# Swaps in a minibinder against a DUF2383 domain-containing protein

The target was a DUF2383 domain-containing protein from Flavobacteriaceae.

Target sequence: MDTNKTVINVLNDLLKLHMETEQNYLECINQIFHRGVRSFFVTQAQTKNKFVHQLALEVQKLGGDIYTADATVVNHFDFYEDLRTISFEEVLNYCLKFEEEMIATYEKAIHTEGIEETTQYLLLKQKTELESLLTEAKIKEYRTHERLVS

Starting binder sequence: MDDEEDRKEFEKALKELLEEFIEFMKKNSPEGYKKFMEYYEKNKDTMSAYRLVSAMQNYFFKFFKIEKSKFLNKRIQSMTQELLNLLA

All structures and changes in binding described here were predicted by computation, and none was measured.

Design 1. The binder received Phe61→Trp in helix 3, Phe64→Glu in the following loop and Leu87→Ala in helix 4, and scored about level with the starting sequence. Trp61 kept the phenylalanine's packing against target His53, Ala56 and Ile66, adding contact with Val52 and a backbone hydrogen bond to Gln60. Glu64 preserved its position's backbone bond to target Gln60, and Ala87 made one to target Arg38. Binder Gln57 lost its bond to target Asn49, so gains and losses may have cancelled. The starting sequence remained the incumbent.

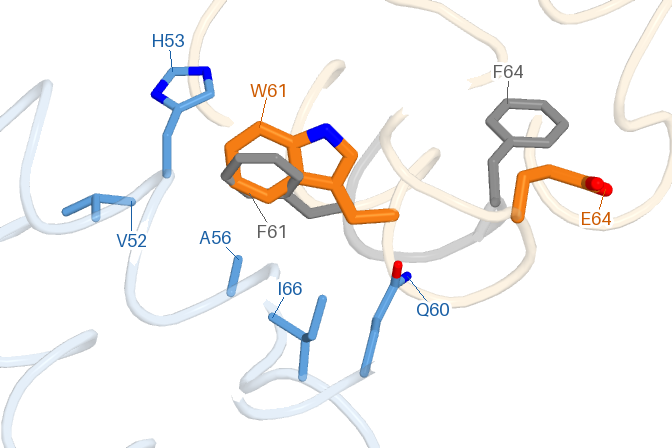
Phe61→Trp and Phe64→Glu with target Val52, His53, Ala56, Gln60 and Ile66, showing old side chains in gray, new ones in orange and target residues in blue. Only one of the repeated predictions is pictured each time, with dashes for its possible hydrogen bonds; the description keeps to bonds found in a majority of the models.

Design 2. With Gln57→Lys and Lys62→Arg in helix 3 and Leu84→Lys in helix 4, predicted affinity fell sharply. The binder could no longer be placed reliably on the target. Gln57 had hydrogen-bonded to target Asn49 and His53, Lys62 had rested on Thr68, and Leu84 had packed against Leu26, Ala45 and Gln46. Positive charge at the previously neutral sites was a plausible cause, though no swap was isolated. All were dropped.

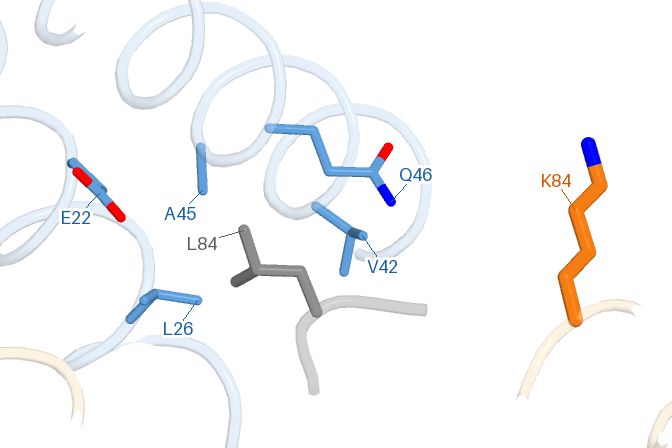
Leu84→Lys, laid onto the earlier design's pose, with target Glu22, Leu26, Val42, Ala45 and Gln46.

Design 3. The binder loop swap Ile66→Val scored below the incumbent and was discarded. Like isoleucine, valine lay against target Ala56, Leu57 and Gln60 and kept the backbone bond to Gln60. The unchanged partners did not explain the loss, although a side chain one carbon smaller may have covered this largely nonpolar patch less fully.

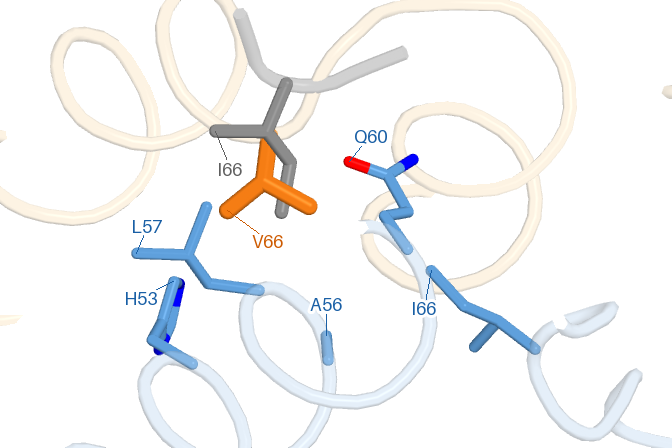
Binder Ile66→Val with target His53, Ala56, Leu57, Gln60 and Ile66.

Design 4. Predicted affinity rose when the binder loop swaps Thr46→Glu and Lys65→Asn were combined with Val53→Ile in helix 3. Binder positions 46 and 53 had no lasting contact with the target before or after, and Asn65 only grazed target Gln60, as lysine had. Binder Asn85 even lost its hydrogen bond to target Gln46. The contacts left the gain unexplained, and no single swap could be credited. This design became the incumbent.

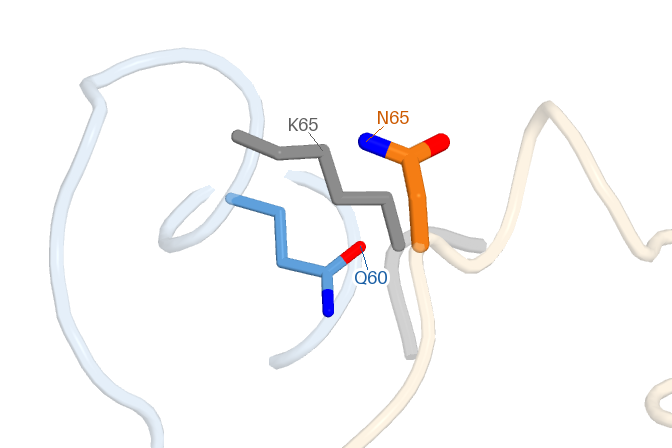
Lys65→Asn with target Gln60.

Design 5. Leu84→Asp, in helix 4, was computed to be strongly unfavorable. Leucine had fitted against target Leu26, Ala45 and Gln46, whereas aspartate only brushed Leu26 and Gln46. Binder Leu87 also came away from target Ile29. A short, charged side chain probably could not replace the hydrophobic packing at this site, and Leu84 stayed.

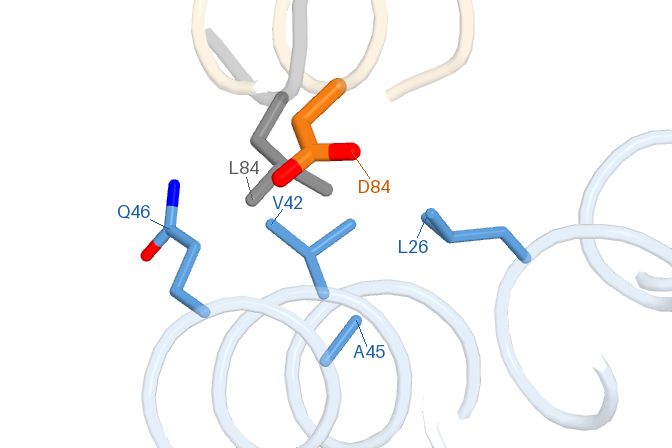
Leu84→Asp with target Leu26, Val42, Ala45 and Gln46.

Design 6. Near the end of helix 4, Leu87→Trp scored far below the incumbent. Tryptophan retained the leucine's contact with target Ile29 and its backbone bond to Arg38. Elsewhere, binder Arg51 and Asn58 gained bonds to the target backbone at Ala71 and Ala69, while Gln57 lost its bond to target Asn49 and Lys62 left Thr68. The bulky ring may have shifted how the binder sat. The swap was rejected.

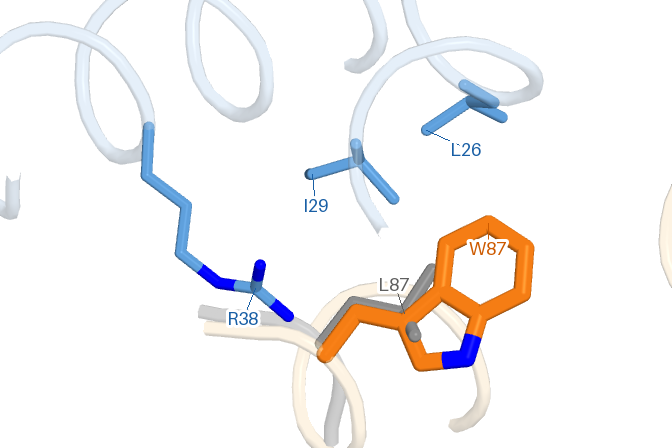
Leu87→Trp with target Leu26, Ile29 and Arg38.

Design 7. Combining the binder loop swaps Asn65→Thr and Ile66→Val with Leu87→Asp in helix 4 lowered predicted affinity greatly. Thr65 made no stable contact, and Val66 lost the packing on target Ala56 and Leu57, merely skimming Gln60. Asp87 kept the backbone bond to target Arg38 but left Ile29. Valine had already been unfavorable alone, and thinner nonpolar contact at both ends of the interface may have deepened the loss. The incumbent stood.

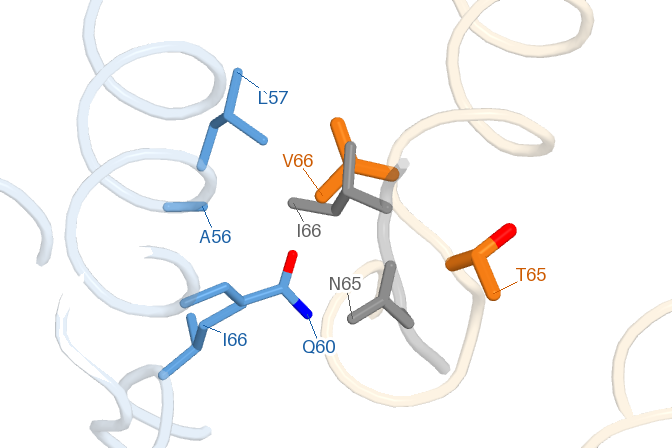
Binder Ile66→Val and Asn65→Thr with target Ala56, Leu57, Gln60 and Ile66.

Design 8. Gln77→Thr, in helix 4, was computed to be unfavorable and was not kept. Glutamine had lain against target His53, but threonine held no consistent contact, and binder Gln57 also lost its bond to that histidine. A new bond from binder Ser54 to target Gln23 did not offset this. Threonine was probably too short to reach His53, and its branched side chain is also less suited to a helix.

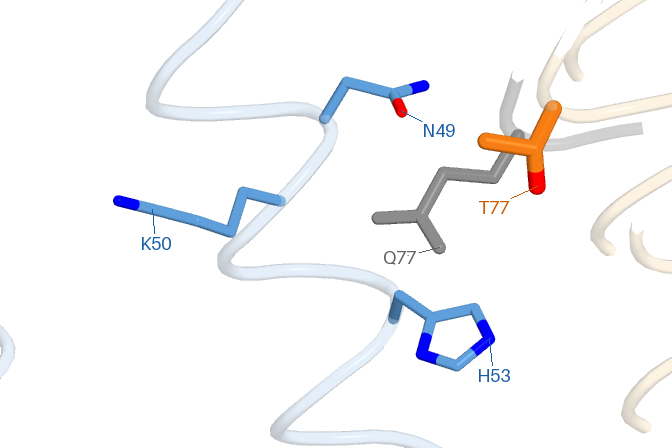
Gln77→Thr with target Asn49, Lys50 and His53.

Design 9. Predicted affinity fell with the binder loop swap Asn65→Gly. Asparagine had made only glancing contact with target Gln60, and glycine did little more, brushing Gln60 and Ile66. However, its binder neighbors loosened: Phe64 lost its backbone bond to target Gln60, and Ile66 its packing there. Glycine's flexibility may have unsettled the loop, outweighing new bonds from binder Gln81 and Asn85 to target Gln46. Asn65 was retained.

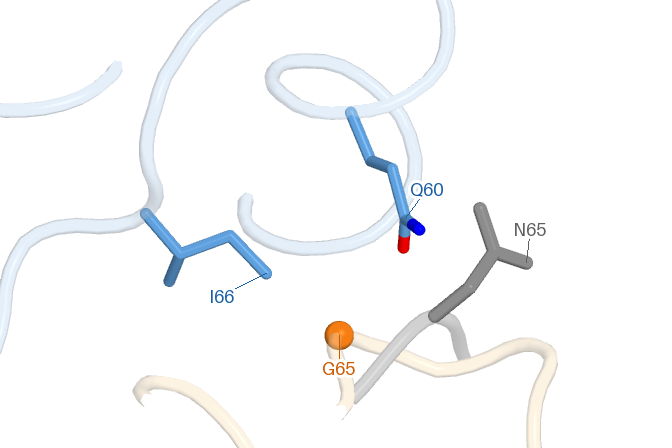
Asn65→Gly with target Gln60 and Ile66.

Design 10. A binder carrying Ile66→Asn in the loop and Leu84→Tyr and Leu87→Tyr in helix 4 scored far below the incumbent. Tyr84 kept the leucine's partners and added hydrogen bonds to target Glu22 and the Ala45 backbone. Tyr87 packed on target Leu26 and Ile29, without the earlier bond to Arg38. Polar Asn66, though, let go of target Ala56, Leu57 and Gln60. Losing that hydrophobic anchor may have dominated, but the tyrosines could not be judged separately. Nothing was carried forward.

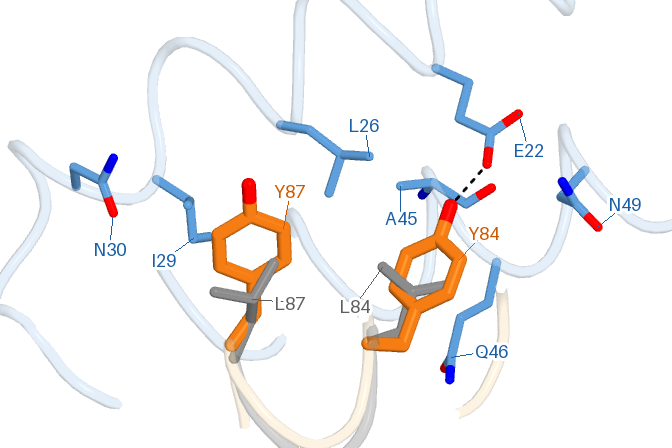
Leu84→Tyr and Leu87→Tyr with target Glu22, Leu26, Ile29, Ala45, Gln46 and Asn49.

Design 11. Lys62→Arg, at the end of helix 3, left predicted affinity essentially unchanged. Arginine rested on target Thr68 as lysine had and added a salt bridge to Asp70. Such a pair may gain little if it stays exposed to water. The result also suggested that this swap had not driven the loss in design 2. The incumbent was unchanged.

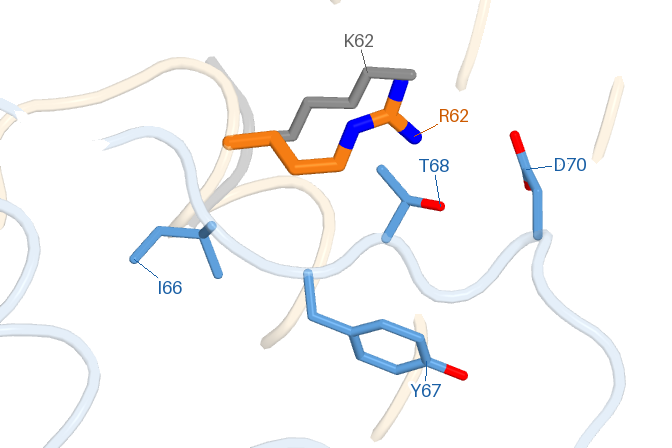
Lys62→Arg with target Ile66, Tyr67, Thr68 and Asp70.

Design 12. At the same binder position, Lys62→Tyr scored above the incumbent and replaced it. Tyrosine only brushed target Ile66 and Thr68, where lysine had packed on Thr68. In helix 4, binder Gln81 gained hydrogen bonds to target Asn49 and the Gln46 backbone, and Asn85 regained its bond to Gln46, although Leu87 left Ile29. The benefit may have come indirectly from how the binder settled, but those bonds had also appeared in design 9, so they were not a sufficient explanation.

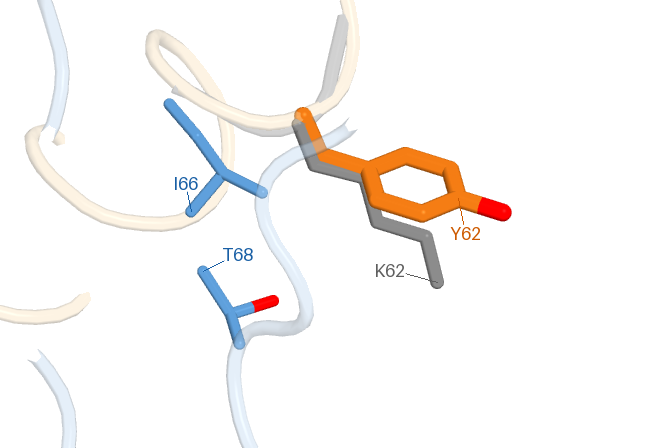
Lys62→Tyr with target Ile66 and Thr68.

Design 13. Predicted affinity dropped with Tyr50→Trp in helix 3. Tyrosine had hydrogen-bonded to target Glu22 and packed against Glu22, Gln23 and Leu26. Tryptophan kept Gln23 and Leu26 and reached Glu27, but lost Glu22, while binder Gln81 lost its hold on target Gln46 and Asn49. The tyrosine hydroxyl, well suited to bonding with a carboxylate, appeared more useful than a larger ring. Tyr50 stayed.

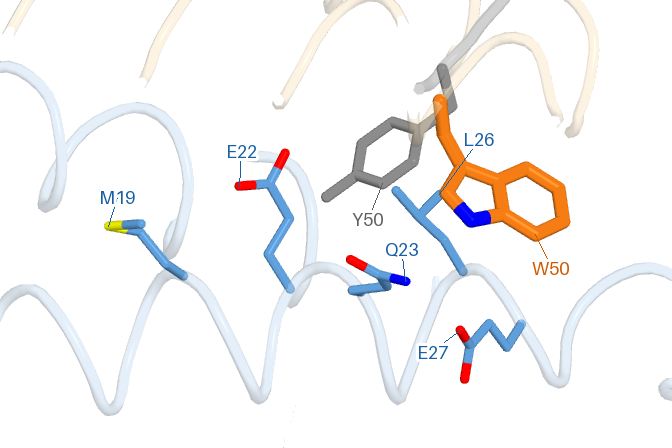
Tyr50→Trp with target Met19, Glu22, Gln23, Leu26 and Glu27.

Design 14. The binder loop swap Glu67→Asp, together with Gln81→Glu and Leu84→Glu in helix 4, was computed to be highly unfavorable. No dependable bound arrangement emerged. Glu67 had only grazed target Leu57 and Lys61, but Gln81 had bonded to Gln46 and Asn49, and Leu84 had covered Leu26, Ala45 and Gln46. Glutamate lacks glutamine's hydrogen-bond donor, and charge at position 84 echoed design 5. Either could have contributed, and the set was discarded.

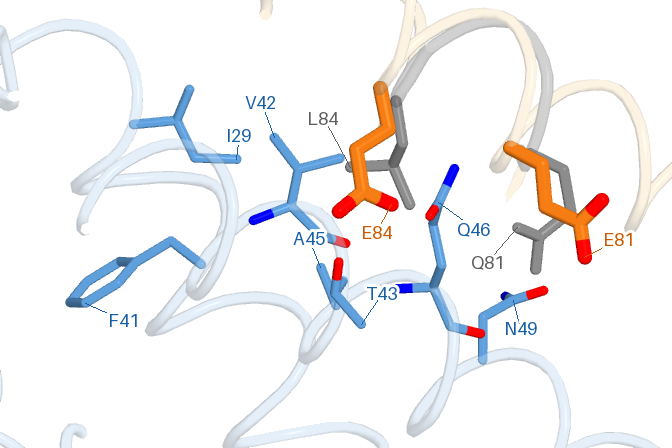
Leu84→Glu and Gln81→Glu, laid onto the earlier design's pose, with target Ile29, Val42, Ala45, Gln46 and Asn49.

Design 15. Gln57→Asn, in helix 3, sent predicted affinity steeply down. Glutamine had hydrogen-bonded to target Asn49 and His53 and lain against the histidine, whereas asparagine scarcely reached either. Binder Gln81 lost its bonds to target Gln46 and Asn49 as well. Since the amide group was preserved, the missing methylene pointed to reach as the requirement here. Gln57 was kept.

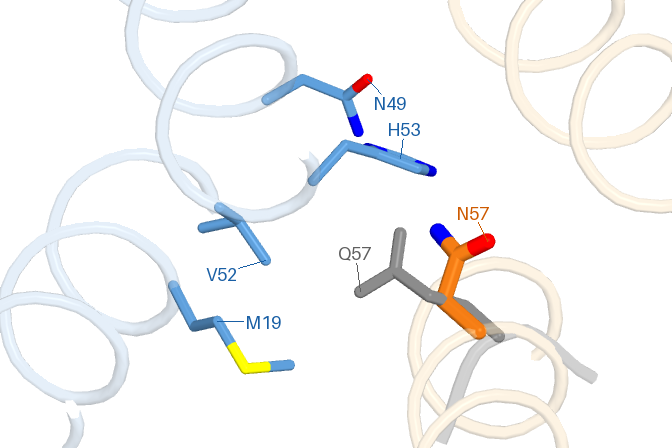
Gln57→Asn with target Met19, Asn49, Val52 and His53.

Design 16. The binder loop swap Phe64→His scored far below the incumbent and was rejected. Phenylalanine's contact had been a backbone hydrogen bond to target Gln60, which faded to a slight touch with histidine. The side chain may therefore have mattered through the loop's shape. Glutamate had preserved the bond in design 1, alongside other swaps, so polarity alone did not explain the loss.

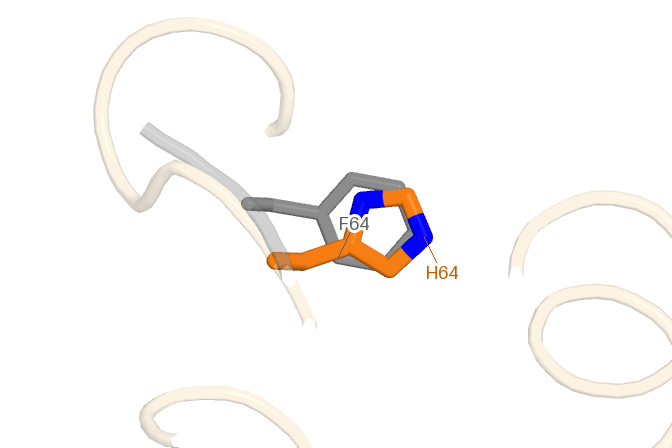
Phe64→His, with no target residue near enough to be drawn.

Design 17. Together, the helix 4 swaps Gln77→Ser, Thr80→Leu and Leu84→Ile were computed to be very unfavorable. Ser77 hardly reached target His53, and binder Asn73 lost its bond to that residue. Leu80 packed on target Asn49 as threonine had, while Ile84 kept Leu26 and Gln46 but lost Ala45. The short serine recalled design 8, and isoleucine's branching may have fitted less well, though their shares could not be separated. The incumbent held.

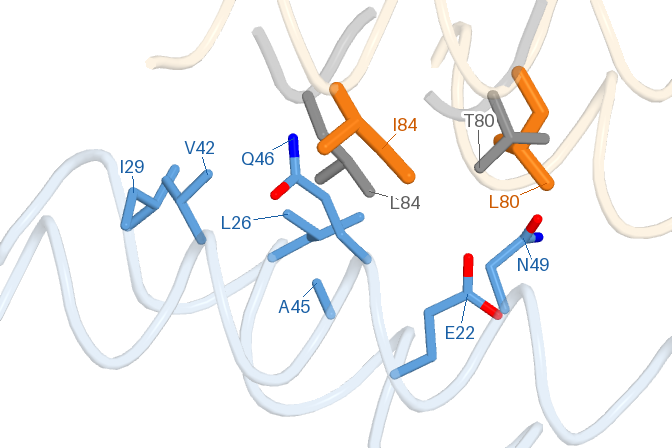
Leu84→Ile and Thr80→Leu with target Glu22, Leu26, Val42, Ala45, Gln46 and Asn49.

Design 18. Gln77→Glu, in helix 4, scored about even with the incumbent and was not adopted. Glutamate lay against target His53 just as glutamine had. Set beside the threonine and serine designs, this suggested that length mattered more than charge at this position.

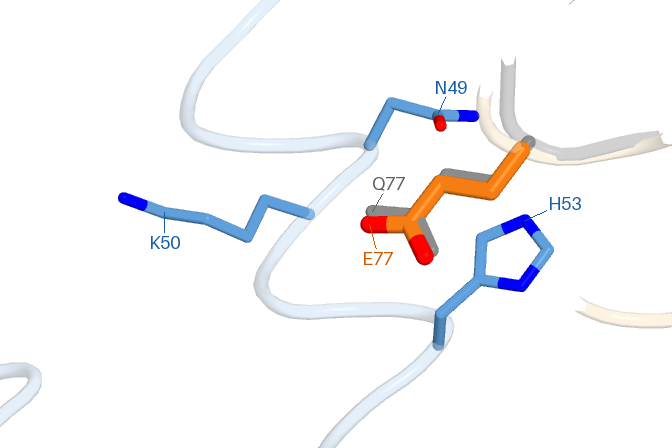
Gln77→Glu with target Asn49, Lys50 and His53.

The best binder overall was design 12, which carried Thr46→Glu, Val53→Ile, Lys62→Tyr and Lys65→Asn. It scored far above the starting sequence, and its interface was predicted with confidence.

Final binder sequence: MDDEEDRKEFEKALKELLEEFIEFMKKNSPEGYKKFMEYYEKNKDEMSAYRLISAMQNYFFYFFNIEKSKFLNKRIQSMTQELLNLLA

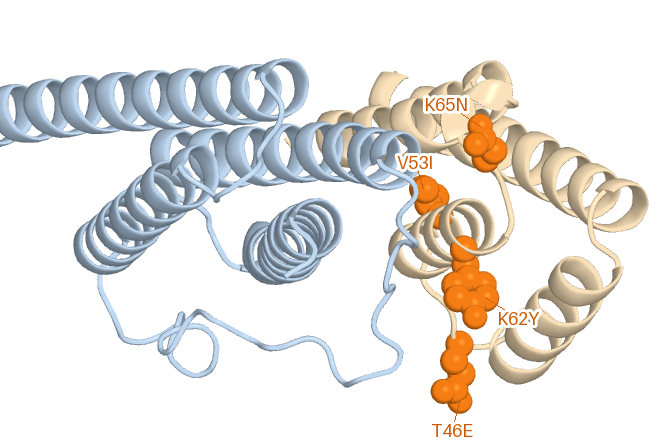
The whole final complex, with the target in pale blue, the binder in pale orange and side chains that differ from the start as orange spheres.

The predictions favored nonpolar anchors on either side of a polar center. On one side, binder Leu84 covered target Leu26, Ala45 and Gln46, supported by Leu87 on Leu26 and by Tyr50, which also bonded to Glu22. On the other, binder Phe61 packed on target Val52, His53 and Ala56, and binder Ile66 on Ala56, Leu57 and Gln60, while the loop backbone bonded to Gln60. In the center, target Gln46, Asn49 and His53 were best met by long polar side chains: glutamine at binder positions 57 and 81, and glutamine or glutamate at 77.

The predictions argued against charge at binder position 84, shorter side chains at 57, 66 and 77, tryptophan at 50 or 87, histidine at 64 and glycine at 65. Extra hydrogen bonds or a salt bridge did not reliably help. The computed gains came from keeping the anchors intact and changing residues at the rim or away from the interface, including tyrosine at 62.